The target is the elongation factor Tu-type domain-containing protein from Thermococcus.

Target sequence: MGLFDVFKKREKEVQIFSRKSVGKFKVEKTFKIFGKEVLVGEVIEGVIYPGYKIKGERAALIREIQRDRQEVDFALEYDKVALVLDGKLNPKVGEILEVYQS

Starting minibinder: MFEILEQIDKAIQNNDEETLKIKLNELQDTIANDGGGPRAFFKIIREENPGLLEPAREEVRKIVEALIENDLEKALPAAKELIEILKKIAAQ

Backbone model:
Amino acid sequence: MGLFDVFKKREKEVQIFSRKSVGKFKVEKTFKIFGKEVLVGEVIEGVIYPGYKIKGERAALIREIQRDRQEVDFALEYDKVALVLDGKLNPKVGEILEVYQS
Amino acid sequence: MFEILEQIDKAIQNNDEETLKIKLNELQDTIANDGGGPRAFFKIIREENPGLLEPAREEVRKIVEALIENDLEKALPAAKELIEILKKIAAQ
């Protein structure tokens, strides 16, 4: 039995129960720039990349992620970022949205 | 991620450079291409020792940055530190 065997078992169990969601994002503010909806908030679970989809009642593609007013290639759990969307969600402030890899 | 990190640790202990490079690539691929992996990894660390979550996040960030730069040598020190964090959690 390896050093991390307990954690390996739990990791598999958590992945099974996540229902393919790879992350969660809490919306703090929304606005619109050049016709695109932008969600400002916090990644509260997981890692998010451009090209992932974020879902409320509808799904939208994450076209760009900005952190500290600069475009970045990813966002980790607890990063505060802006998500530039390709699509329209109209989420409520405070809403927690699921993120999917595809 | 825990299995891959364990395999990296063993490769370091065995001075097995070929396996080490293979497993570092697998670690980066999991982080970039299997989004359920990092989510589960952080959840377990948070549950076991929330005080070690921030250090673990920092090392994962370094590993992702090294992947983007296509630089396995930068990923190795971050992976080693992440393994040490996990050993602390396992020993508690």
């Amino acid at each position: 039995m390896g050093l991390f065997d307990v954690f390996k078992k739990r990791e598999k169990e958590v992945q099974i129960f996540s229902r393919k969601s790879v992350g969660k994002f809490k919306v703090e503010k929304t606005f619109k720039i050049f016709g695109k909806e932008v969600l400002v908030g916090e990644v509260i679970e997981g890692v998010i990349y451009p090209g992932y989809k974020i879902k409320g009642e509808r799904a939208a593609l994450i076209r760009e992620i900005q952190r500290d007013r600069q475009e970045v290639d990813f966002a980790l759990e607890y990063d505060k970022v802006a998500l530039v969307l390709d699509g329209k969600l109209n989420p409520k402030v405070g809403e927690i949205l699921e993120v999917y890899q595809s | 991620m825990f299995e891959i990190l364990e395999q990296i640790d063993k490769a370091i202990q065995n001075n097995d450079e070929e396996t080490l490079k293979i497993k570092l690539n697998e670690l980066q691929d999991t982080i970039a291409n299997d989004g359920g992996g990092p989510r589960a990894f952080f959840k377990i660390i948070r549950e076991e020792n929330p005080g070690l979550l921030e250090p673990a996040r920092e090392e994962v960030r370094k590993i992702v940055e090294a992947l983007i730069e296509n630089d396995l040598e930068k990923a190795l020190p971050a992976a080693k530190e992440l393994i040490e964090i996990l050993k602390k959690i396992a020993a508690q």

All structures and binding effects here are computed rather than measured, and may be mistaken.

Binder Arg39 forms a salt bridge with target Glu45, hydrogen-bonds to Ser21 and lies near the positively charged Lys24. What does the replacement R39H do?

Prediction: It brings a predicted gain and is carried forward. His39 rests against target Glu45 and Glu77 and hydrogen-bonds to the latter. That bond, with less repulsion from target Lys24, may outweigh the lost interactions.

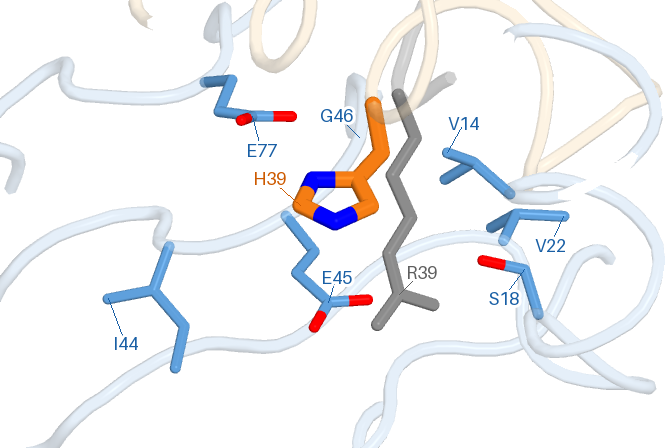
R39H, with the old side chain gray, the new one orange and target residues, including Glu45 and Glu77, blue. Here and below, any dashes link polar atoms that lie close in one sampled model; the description keeps to bonds found in a majority of the models.

With binder His39 now bonded to target Glu77, how does H39K compare?

Prediction: This candidate is a far poorer predicted binder, so histidine stays. No reliable binding arrangement emerges. Since histidine beats both lysine and arginine, a compact ring probably suits this acidic spot better than a long, positive chain.

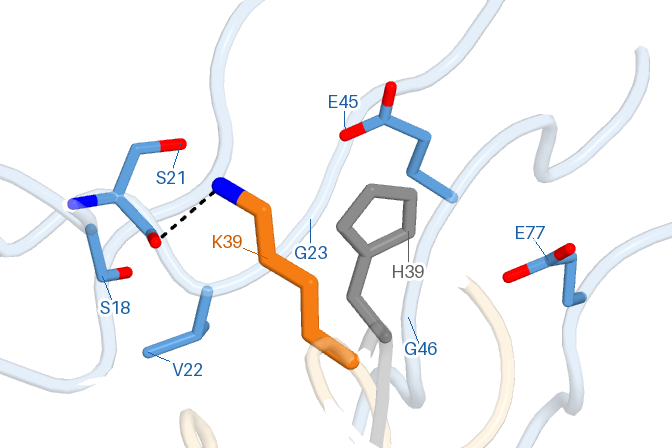
H39K near target Ser21, Glu45 and Glu77.

Phe2, in the binder's first helix, nestles against target Phe7, Lys8 and Glu11. What follows from F2R?

Prediction: A large predicted loss follows, and Phe2 remains. The binder can no longer be placed with confidence. A charged side chain is probably a poor substitute for an aromatic ring beside target Phe7.

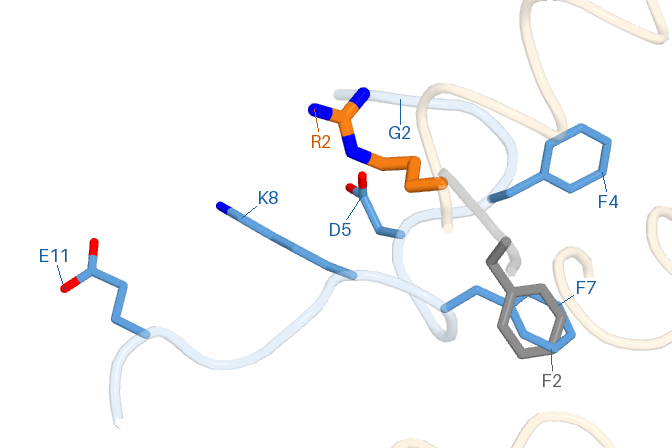
F2R near target Phe7, Lys8 and Glu11.

Pro38, early in the binder's third helix, touches target Gly46 and Val47. How does P38L fare?

Prediction: It outperforms the best design so far in silico and is kept alongside R39H. Leu38 still touches target Gly46, while the backbones of binder Gly35 and Gly36 gain hydrogen bonds to target Ser21 and Glu45, respectively. Removing the rigid proline may let the start of the helix settle against the target.

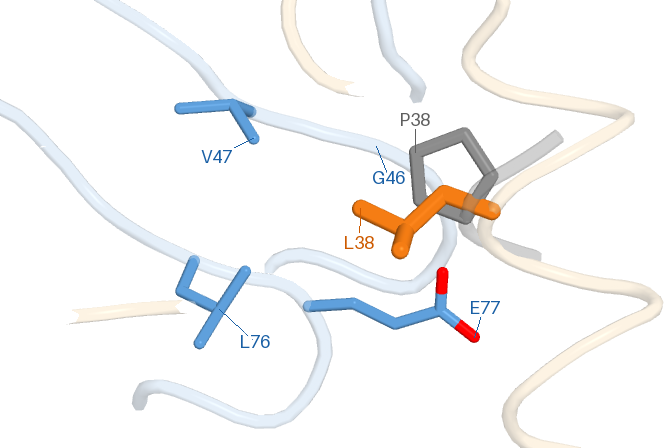
P38L beside target Gly46 and Val47.

Binder Gly35 bonds backbone to backbone with target Ser21, and binder Val64, in the fourth helix, sits against target Val47, Tyr49 and Phe74. What happens when G35H and V64Y come together?

Prediction: The pair underperforms badly in silico and is dropped. The modelled complex is too uncertain to show contacts. Either larger side chain could crowd a close fit, but their effects cannot be separated.

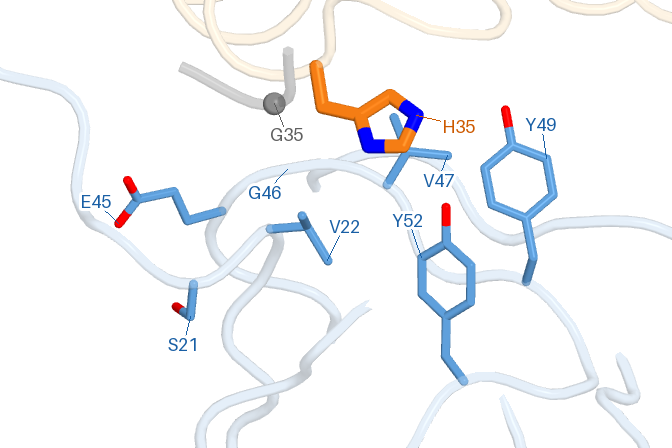
G35H near target Ser21, Val47 and Tyr49.

The backbone of binder Gly36 bonds to target Glu45. Binder Arg61 lies across target Phe74 and Leu76, forming a salt bridge with Asp79 close to Arg67. What do G36Y and R61E do together?

Prediction: They cause a large predicted loss, and neither is kept. Tyr36 reaches target Val14 and Gln15, but the backbone bond to Glu45 is gone. Glu61 pairs with target Arg67 yet faces the like charge of Asp79. Either trade could be responsible.

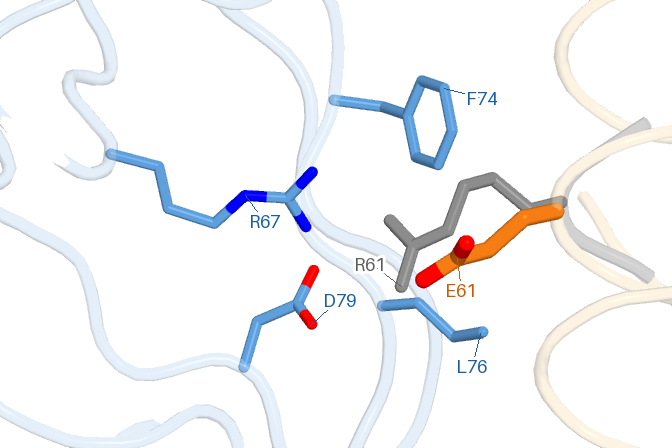
R61E among target Arg67, Phe74, Leu76 and Asp79.

Arg46, in the binder's third helix, hydrogen-bonds to target Tyr78. Does R46K matter?

Prediction: Predicted binding is about the same, and Arg46 stays. The shorter lysine only grazes target Tyr78, which suggests that the hydrogen bond contributes little.

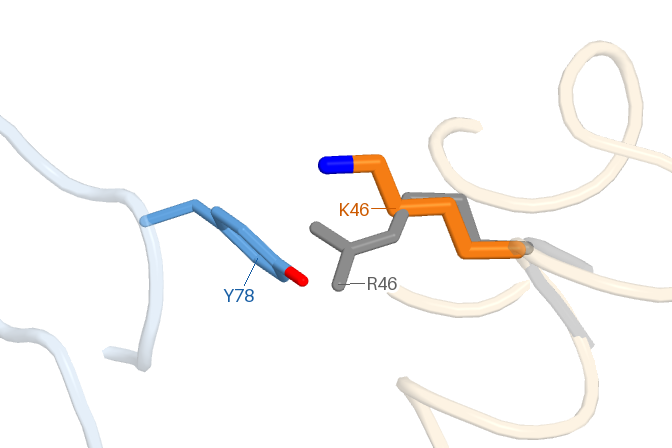
R46K beside target Tyr78.

Ile68, in the binder's fourth helix, leans on target Tyr49 and Phe74. What is the effect of I68Y?

Prediction: The candidate is a poorer predicted binder and is set aside. Tyr68 touches target Asp73 instead of the aromatic rings, and binder Val64 loses contact with target Val47. The smaller, nonpolar isoleucine seems to fit this patch better.

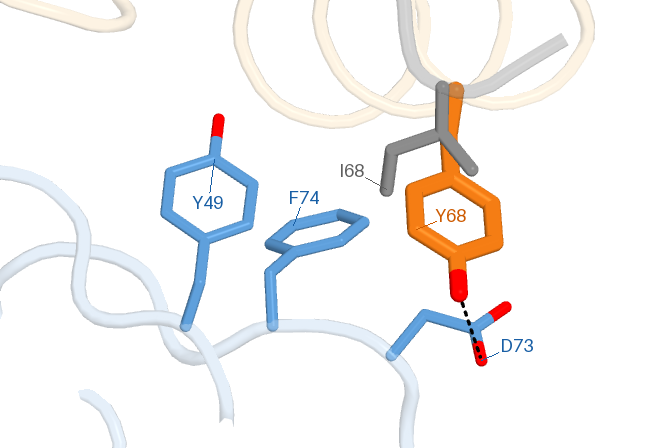
I68Y near target Tyr49, Asp73 and Phe74.

On the same helix, binder Val60 touches target Leu76. What does V60I change?

Prediction: Little changes in silico, so valine remains. Ile60 meets the same target leucine, and its extra carbon apparently adds nothing useful.

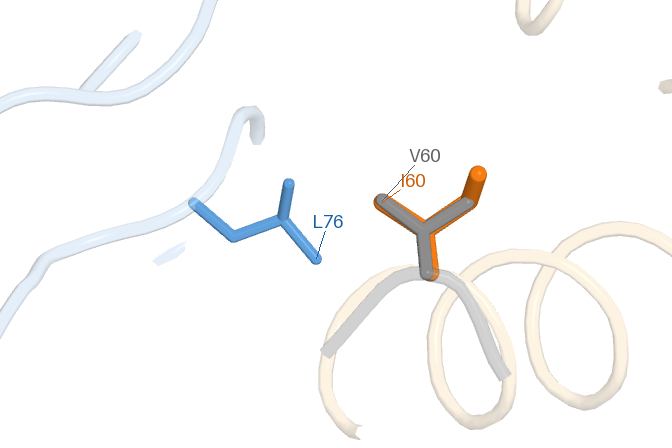
V60I beside target Leu76.

Binder Glu47 forms a salt bridge with target Arg10, as binder Arg61 does with target Asp79. How does a candidate with E47I and R61L perform?

Prediction: It underperforms by a wide margin in silico and is discarded. Ile47 scarcely reaches target Arg10, and Leu61 keeps the contacts with target Phe74 and Leu76 but cannot pair with Asp79. Lost charge pairing is a likely cause, though neither replacement is tested alone.

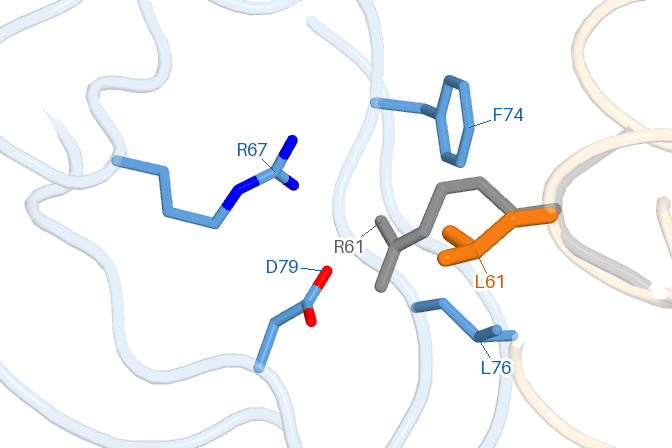
R61L near target Phe74, Leu76 and Asp79.

Ile31, in the binder's second helix, only brushes target Val47. What comes of I31T?

Prediction: The predicted loss is large, and Ile31 stays. Thr31 brushes the same residue, so direct contact does not explain the result. Elsewhere, binder Gly36, Val64 and Ile68 lose contacts with target Glu45, Val47 and Tyr49, respectively, so isoleucine may help hold the binder's helices in position.

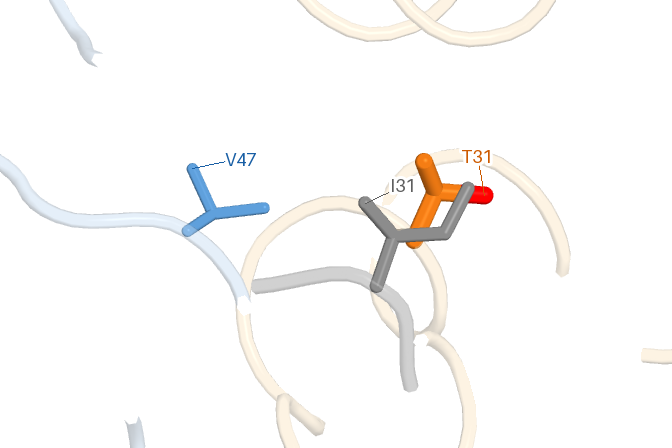
I31T beside target Val47.

Binder Glu48 touches target Phe7 and forms a salt bridge with Arg10. What does E48A do?

Prediction: The candidate is about level with the best design so far in silico and is not adopted. Ala48 has no lasting target contact, while binder Ile44 and Leu86 pick up target Val14 and Phe7, respectively. These contacts, or the neighboring salt bridge from binder Glu47, may compensate.

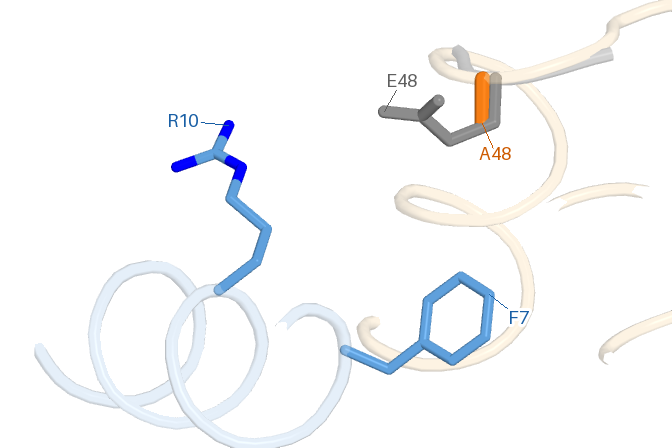
E48A near target Phe7 and Arg10.

Met1, at the binder's tip, hydrogen-bonds through its backbone to target Glu11. How does M1Y fare?

Prediction: It yields a poorer predicted binder, so Met1 is retained. Tyr1 keeps the bond and also lies against target Glu11. The contacts offer no explanation for the loss.

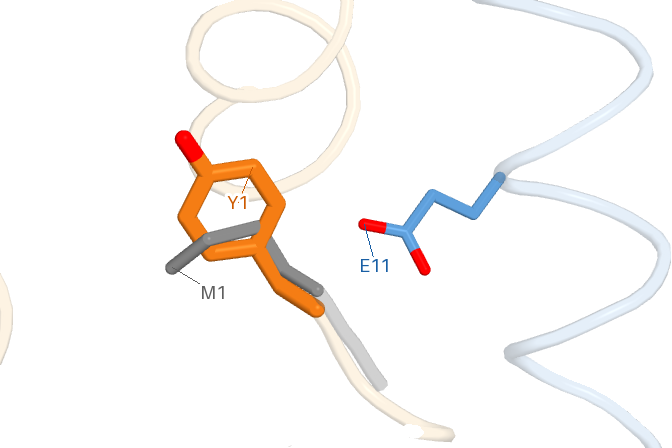
M1Y beside target Glu11.

Binder Ile44 sits against target Phe7, Arg10 and Glu11, and Leu86, in the binder's fifth helix, meets target Phe4. What results from I44M with L86F?

Prediction: Predicted binding hardly moves, and the pair is left behind. Both new side chains keep the same partners, while binder Glu6 and Lys87 lose some contact with the target's first residues. This pair of nonpolar substitutes appears tolerated, though opposing effects could cancel.

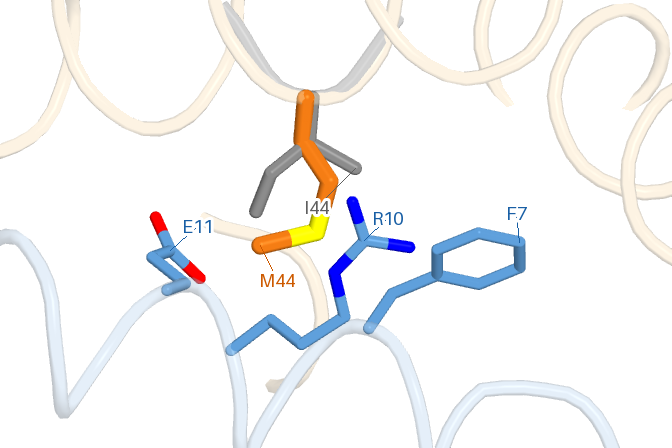
I44M near target Phe7, Arg10 and Glu11.

Gly37, in the binder's third helix, lightly touches target Glu11 and Gln15, and Leu67, in its fourth, just reaches target Tyr49. What do G37A and L67R do together?

Prediction: They give a predicted gain, and both are carried forward. Ala37 and Arg67 make the same faint contacts, which do little to explain it. Alanine may steady the helix, or arginine may suit a partly exposed site, but neither can be credited alone.

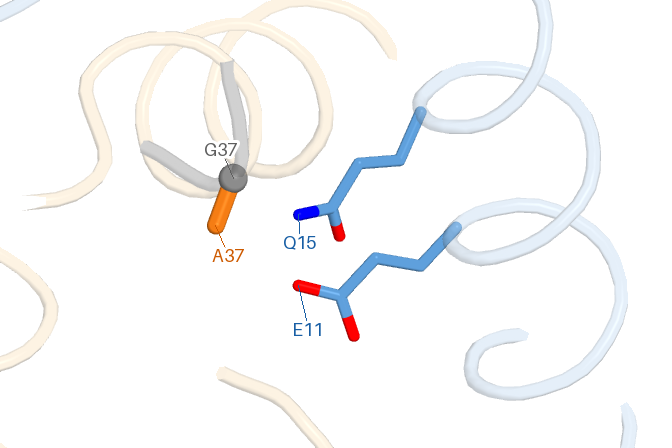
G37A near target Glu11 and Gln15.

Ile89, in the binder's fifth helix, rests on target Phe7. How does I89V compare?

Prediction: It is a comparable predicted binder, and Ile89 stays. Val89 still reaches target Phe7, so the smaller side chain seems sufficient.

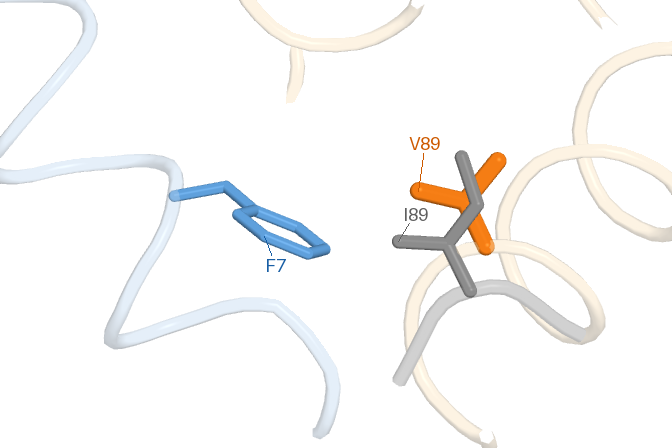
I89V beside target Phe7.

Binder Glu47 pairs its charge with target Arg10. What is the effect of E47Q?

Prediction: The outcome is essentially unchanged in silico, so Glu47 remains. Gln47 hydrogen-bonds to target Arg10, suggesting that a neutral polar partner is enough. This points toward R61L in the earlier loss with E47I, though isoleucine cannot make such a bond and may also have contributed.

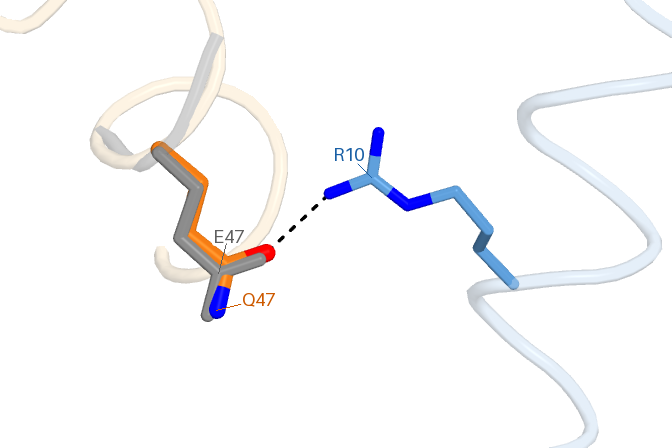
E47Q beside target Arg10.

The best design overall carries R39H, P38L, G37A and L67R, and is a far better predicted binder than the start.

Its sequence: MFEILEQIDKAIQNNDEETLKIKLNELQDTIANDGGALHAFFKIIREENPGLLEPAREEVRKIVEARIENDLEKALPAAKELIEILKKIAAQ

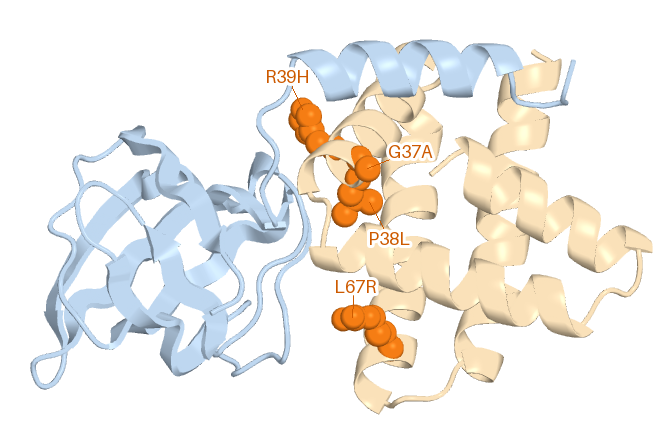
The final complex, with the target pale blue, the binder pale orange and the side chains that differ from the start as orange spheres.

The predictions favor a binder that covers the target's exposed nonpolar residues with well-fitted side chains. At target Phe4 and Phe7, that means an aromatic ring at binder position 2, supported by more tolerant nonpolar positions 44, 86 and 89. Across target Val47, Tyr49, Phe74 and Leu76, they favor modest, branched side chains at binder positions 60, 64 and 68, probably helped by binder Arg61 pairing with target Asp79.

Near target Ser21, Glu45 and Glu77, the preferred binder has histidine at position 39 and leucine rather than proline at 38, with Gly35 and Gly36 making backbone hydrogen bonds. Binder Ile31 and the Ala37 and Arg67 pair are also favored despite little direct contact, while positions 46 to 48 each tolerate some change.

In the binder, the predictions argue against arginine at 2, lysine or arginine at 39, threonine at 31 and tyrosine at 1 or 68. With less certainty, because these replacements come only in pairs, they also discourage bulky residues at 35, 36 and 64, isoleucine at 47, and glutamate or leucine at 61.